Student: The target is a DUF1492 domain-containing protein from Mycolicibacterium: MNAITSRRNSIGRLDTSNDRRSKLAAARTVEKARAGIDIITSAPPARGSTVIAAREQYLQVLRLRVKYPDDSLTQLAERMGVTKNAYWSLLRRALLHANKIRLKDGR

The starting minibinder is: SIDYFEKDGQYYLQFGDNYYALPDSFIKEFNFDEKAAELASRILKSGNASAAIERNVPESLKDEIEDTRDLLLENGLADPKAVDALIAIIFELD

The two are predicted to dock like this:
């Protein structure tokens, strides 16, 4: 089937636009991570070793995003010693955690 | 027919003569299957995913949807329409 081969140029032409969209999305994620760190660190820490460990892991992933704003998800994952998919999932959950705290506080 | 396939380690949604590359990590992370691909194809054909998202989502979920949209774009998903279709699937909109 040659349909994918002939469509490859169409997909390739979108690469520059996709790179720009990806970089803009990363920049927005960096700012959300910065706000998320403030929200999580300002909230009272919950008791329990499991809850404390999750909170620290969320802060670790958010701080890496902010510290290396130009890094790809692969590079951030390497810094943390996890797979890209694991880093992506932790980052998403960390942002969700911050959003839940923010909405509870009325922010 | 199935509008989702893999070729040479790359996953695609097909809509007519157009192909939308999917990030490898999204397929594995969200257990994307044939039913999800069929739903995504219908959403892409309708062209209404963005409107459905805006009409029917609680305020608290809008932040999560926006965050997930940005994370999908950062993960390399190429086309905003494909991203919106996947958002509709993940959050069970429509």
């Amino acid at each position: 089937m040659n349909a994918i081969t002939s469509r490859r140029n169409s997909i390739g032409r979108l690469d520059t636009s996709n790179d720009r969209r990806s970089k803009l999305a990363a920049a927005r994620t960096v700012e959300k991570a910065r706000a998320g760190i403030d929200i999580i660190t300002s909230a009272p820490p919950a008791r329990g070793s499991t809850v404390i460990a999750a909170r620290e892991q969320y802060l670790q992933v958010l701080r890496l995003r902010v510290k290396y704003p130009d890094d790809s998800l692969t590079q951030l994952a390497e810094r943390m010693g996890v797979t890209k998919n694991a880093y992506w999932s932790l980052l998403r959950r960390a942002l969700l955690h911050a959003n839940k705290i923010r909405l509870k506080d009325g922010r | 027919s199935i509008d989702y396939f893999e070729k040479d380690g790359q996953y695609y949604l097909q809509f007519g003569d157009n192909y939308y590359a999917l990030p490898d990590s999204f397929i594995k992370e969200f257990n994307f299957d044939e039913k999800a691909a069929e739903l995504a194809s219908r959403i892409l054909k309708s062209g209404n995913a963005s409107a459905a998202i805006e009409r029917n989502v609680p305020e608290s979920l809008k932040d999560e949807i926006e965050d997930t949209r940005d994370l999908l774009l950062e993960n390399g998903l190429a086309d905003p329409k494909a991203v919106d279709a996947l958002i509709a699937i993940i959050f069970e909109l429509d």

Tutor: Every structure and outcome here is computationally predicted, not measured.

Student: Binder K7 grazes target M1, while binder D70 rests against target A25 and R28 and forms salt bridges with R28 and K32. What's the predicted binding outcome of K7M/D70Q?

Tutor: A large reduction, so the starting design remains the incumbent. The variant has no reliable pose. Neutral glutamine cannot keep those salt bridges, a plausible cause, though neither mutation is tested alone.

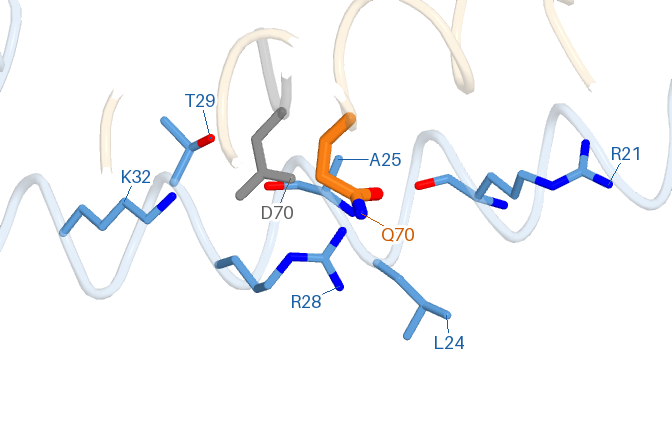
D70Q laid onto the earlier pose, with the old side chain gray, the new one orange and target residues, including A25, R28 and K32, blue. Dashes in these pictures mark polar contacts in a single prediction; the text follows the consensus of the predictions, so the two can differ.

Student: Binder N75 touches target L73 and W88 and hydrogen-bonds to K84. Claim: the N75W variant binds better than the incumbent. Agree or disagree?

Tutor: Agree, it is predicted to bind better, and N75W is kept. The tryptophan lies against target K84, N85 and W88, with a backbone hydrogen bond to K84. Its broad ring probably buries more surface. Binder P23 and D24 also gain contacts, while S25, E29 and F30 lose some.

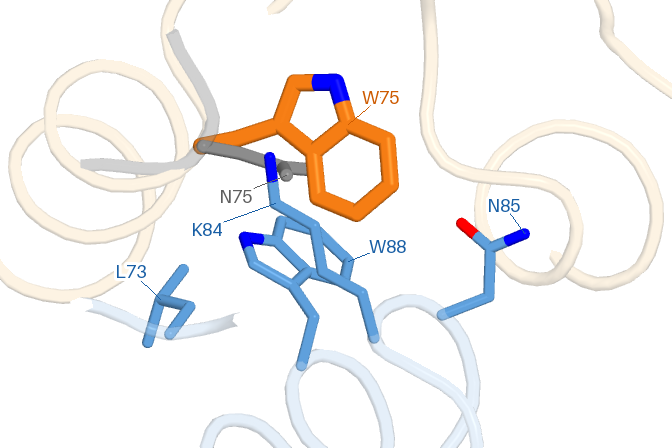
N75W with target L73, K84, N85 and W88.

Student: Binder N18 only brushes target R8. True or false: the N18L variant binds less tightly than the incumbent.

Tutor: False; predicted binding is roughly equal, so N18 stays. Leucine reaches target I11, but binder F5 loses target I4, perhaps an even trade.

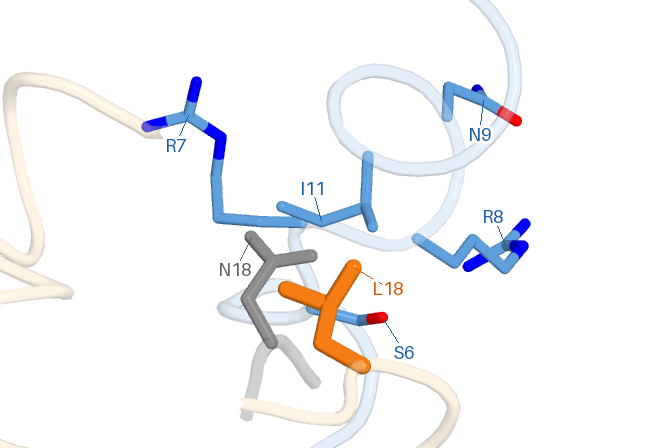
N18L with target R7, R8 and I11.

Student: Binder Y4, in the first strand, has no steady target contact. Could Y4N boost affinity?

Tutor: No, binding is expected to stay level, and the incumbent stands. Asparagine finds no partner either, and losing the contact between binder F5 and target I4 seems to matter little.

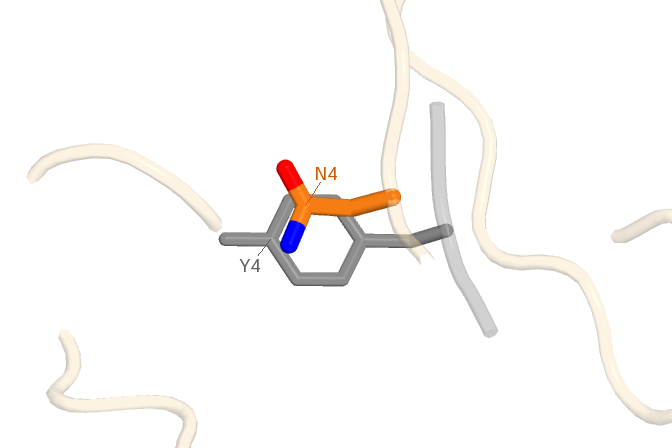
Y4N, with no target residue close enough to draw.

Student: Back at binder N18, lightly touching target R8, what's the outcome of N18G?

Tutor: No meaningful shift in predicted binding, so it is not kept. Glycine makes no lasting contact. With leucine also neutral, this strand position appears to contribute little.

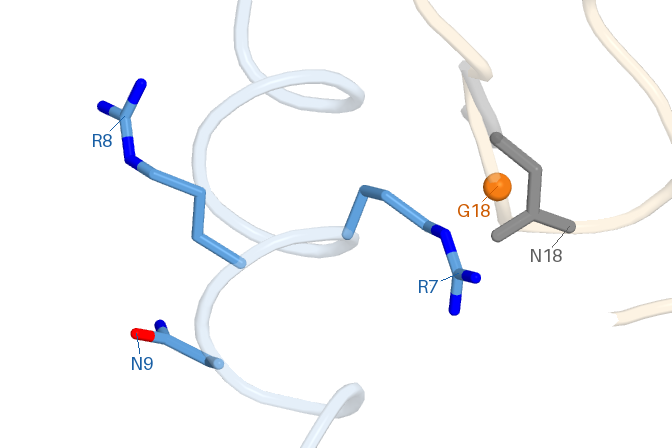
N18G with target R7, R8 and N9.

Student: In the binder's fourth helix, T68 hydrogen-bonds to target R92, and binder L73 touches target A25. Claim: T68L/L73Y makes a better binder. Agree or disagree?

Tutor: Agree, modelled binding improves, and both mutations carry forward. Binder L68 now meets target W88, while Y73 covers target R21 and A25 and makes a backbone hydrogen bond to S22. Binder L71 also gains target L95. More nonpolar packing may outweigh the lost bond to R92, but neither mutation can take the credit alone.

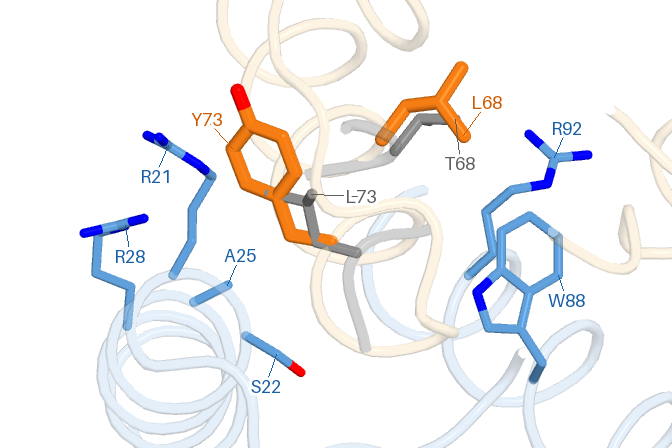
T68L/L73Y with target R21, S22, A25, W88 and R92.

Student: Binder P23, in a loop, sits against target W88. True or false: the P23D variant binds less tightly than the incumbent.

Tutor: True, far less tightly in the prediction, so proline stays. The pose shifts, and aspartate hydrogen-bonds to target N85 while binder D24 loses its backbone bond there. A charged group is probably a poor substitute for a ring that stiffens the loop and fits against tryptophan.

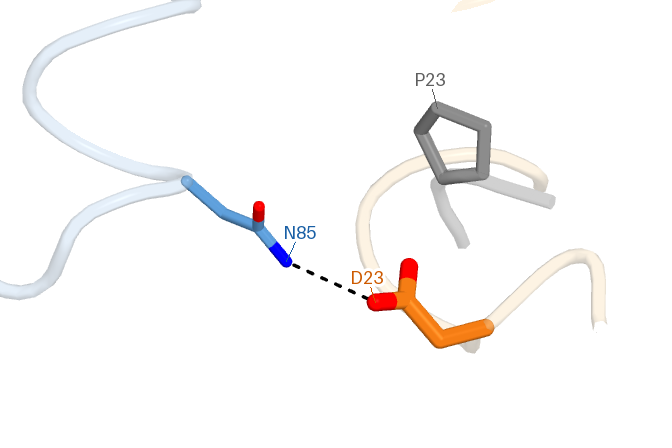
P23D with target N85, the old binder laid onto the new pose.

Student: Binder Y73 contacts target R21, S22 and A25. Could Y73K boost affinity?

Tutor: No, it sharply reduces predicted binding and is dropped. No dependable pose emerges, so I can only infer that lysine gives up the ring's packing and brings positive charge near target R21 and R28.

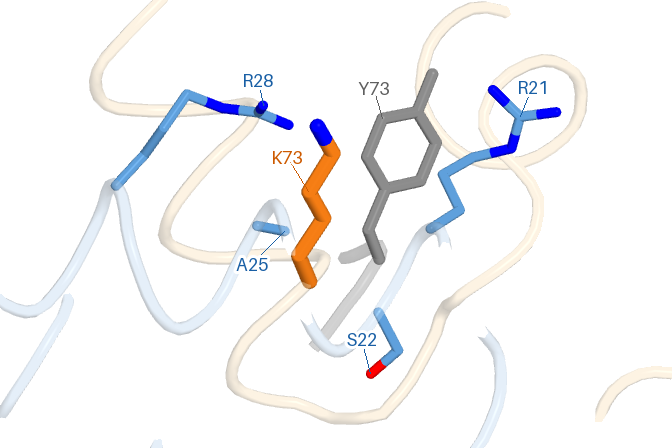
Y73K laid onto the earlier pose, with target R21, S22, A25 and R28.

Student: Binder L72 leans on target W88. What's the binding outcome of L72Y?

Tutor: No meaningful shift is predicted, so leucine remains. Tyrosine also touches W88, while binder F26 loses its contact there. The larger ring seems tolerated without adding anything.

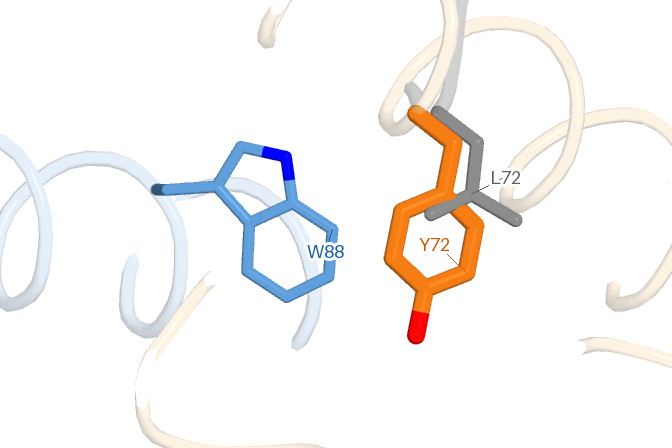
L72Y with target W88.

Student: Binder S25, in the first helix, skims target N85 and S89. Claim: the S25A variant beats the incumbent. Agree or disagree?

Tutor: Agree, it is computed to bind better and becomes the incumbent. Alanine settles against target W88, and binder E29 gains a hydrogen bond to target S89. A methyl group likely suits that aromatic surface better than a hydroxyl does, and alanine also favors helices.

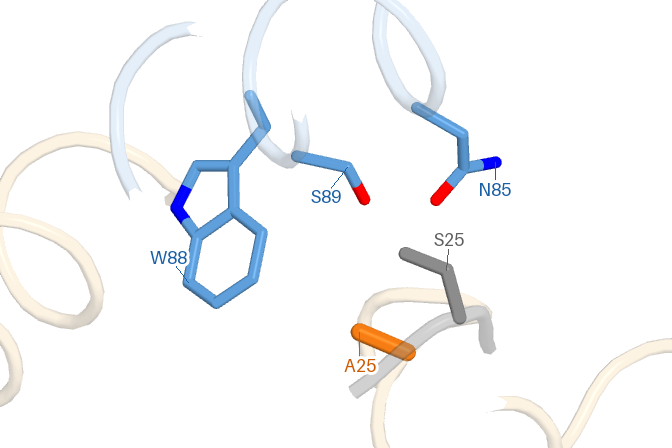
S25A with target N85, W88 and S89.

Student: Binder A25 now touches target W88. True or false: the A25G variant binds less tightly.

Tutor: True, predicted binding weakens, so alanine stays. Glycine only grazes target N85, and binder E29 loses its bond to target S89, although binder F26 regains target W88. The missing methyl group and a more flexible helix could both contribute.

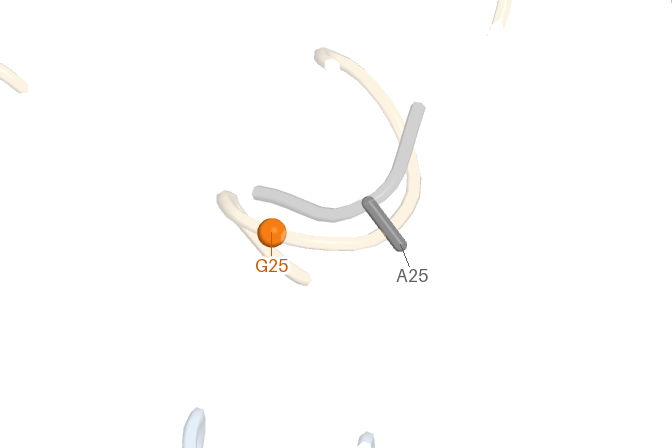
A25G, the old binder laid onto the new pose, with no target residue close enough to draw.

Student: Binder Y19, in the third strand, rests on target R7. Could Y19D boost affinity?

Tutor: No, modelled binding stays level, and Y19 is retained. Aspartate just brushes target I4 and T5 and forms no salt bridge with R7. This strand again looks peripheral.

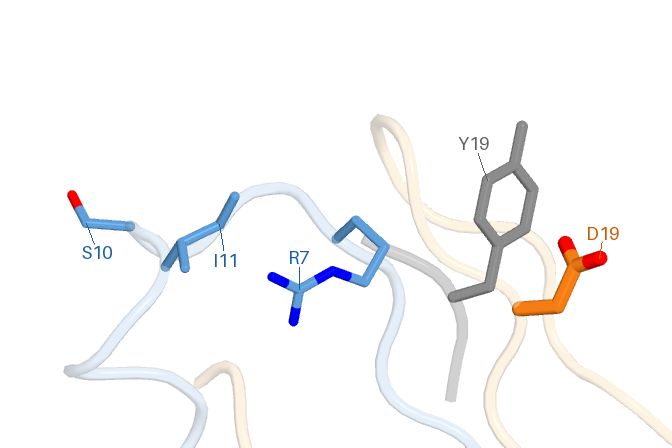
Y19D with target R7, S10 and I11.

Student: Binder L77 lies in a loop without a stable target contact. What's the outcome of L77I?

Tutor: A predicted improvement, making this variant the incumbent. Isoleucine has no stable target contact either, so the contacts don't explain the gain.

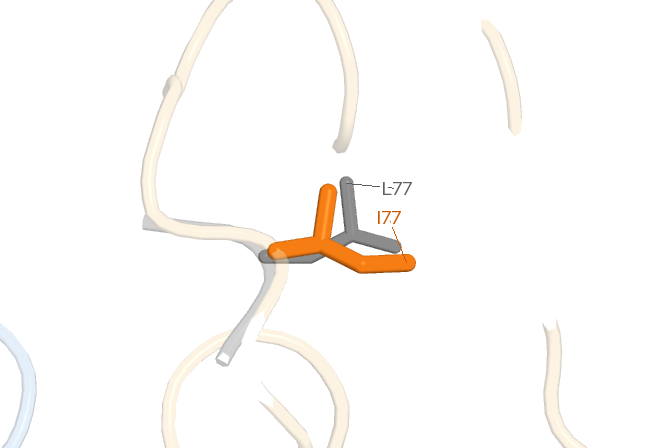
L77I, with no target residue near enough to show.

Student: Next door, binder A78 touches target N18 and makes a backbone hydrogen bond to R21. Claim: A78N improves on the incumbent. Agree or disagree?

Tutor: Disagree; it is predicted to bind worse and is set aside. Asparagine keeps the backbone bond but loses target N18. Binder F30 also leaves target W88 and R92, though binder L68 and E74 gain contacts. A larger polar side chain may fit this spot less well.

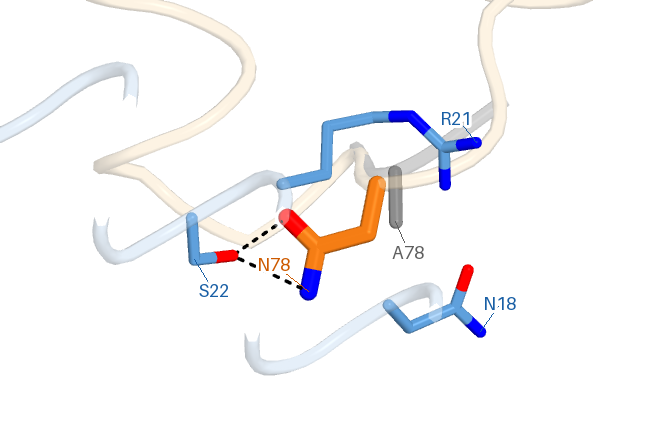
A78N with target N18, R21 and S22.

Student: Binder Y73 still lies across target R21 and A25, with its backbone bond to S22. True or false: the Y73R variant binds less tightly.

Tutor: True, computed binding is far weaker, so tyrosine stays. The pose shifts, arginine finds no steady partner, and binder F30, D67 and W75 lose contacts. As with lysine, positive charge probably clashes with this arginine-rich patch.

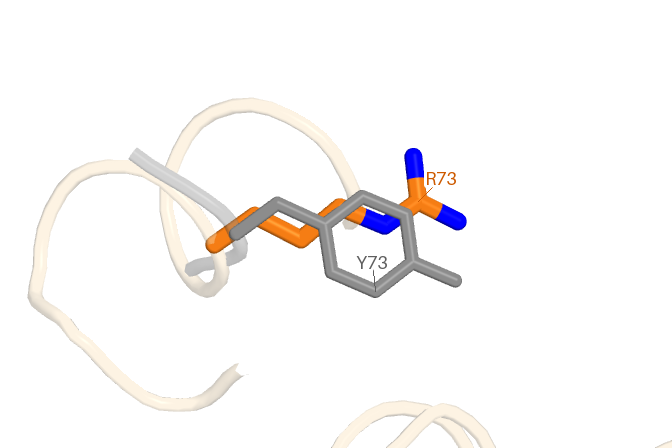
Y73R, the old binder laid onto the new pose, with no target residue close enough to draw.

Student: Binder D67, in the fourth helix, forms a salt bridge with target K32 and a hydrogen bond with N99. Could D67P boost affinity?

Tutor: No, it is expected to reduce binding, and the incumbent holds. Proline still touches K32 but makes neither polar interaction, and binder F30 loses target W88 and R92, despite gains elsewhere. Removing the charge probably hurts, and proline may also distort the helix.

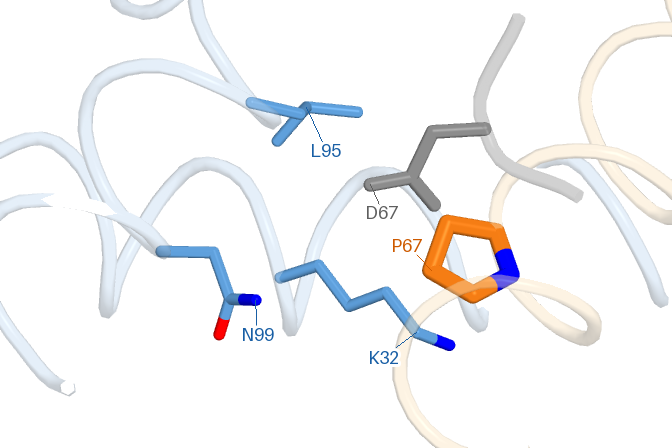
D67P with target K32, L95 and N99.

Student: Which design is best overall?

Tutor: The one carrying S25A/T68L/L73Y/N75W/L77I, which has a confidently modelled interface and is predicted to bind far better than the start: SIDYFEKDGQYYLQFGDNYYALPDAFIKEFNFDEKAAELASRILKSGNASAAIERNVPESLKDEIEDLRDLLYEWGIADPKAVDALIAIIFELD

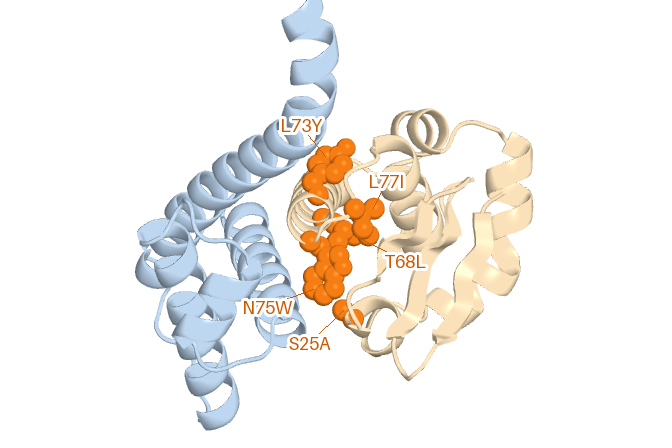
The final complex, with the target pale blue, the binder pale orange and side chains that differ from the start as orange spheres.

Student: What does this target want from a binder?

Tutor: The predictions favor a nonpolar cradle around target W88. The binder's fourth helix supplies L68, L71, L72 and W75, joined by P23, A25 and F30. Position 75 benefits from a large aromatic, 72 accepts leucine or tyrosine, and 25 prefers alanine to serine or glycine.

Around that cradle, binder acids meet target bases: D70 pairs with R28 and K32, D67 with K32, E74 with R65, D63 with R102, and E29 with R92. The favored binder also has tyrosine at 73 against target R21, a small alanine at 78 and, for unclear reasons, isoleucine at 77. The mutations tried at strand positions 4, 18 and 19 make little difference.

The predictions argue against positive charge at binder position 73, aspartate at 23, glycine at 25, proline at 67 and asparagine at 78. Neutralizing D70 also looks risky, though that evidence comes from a double mutation.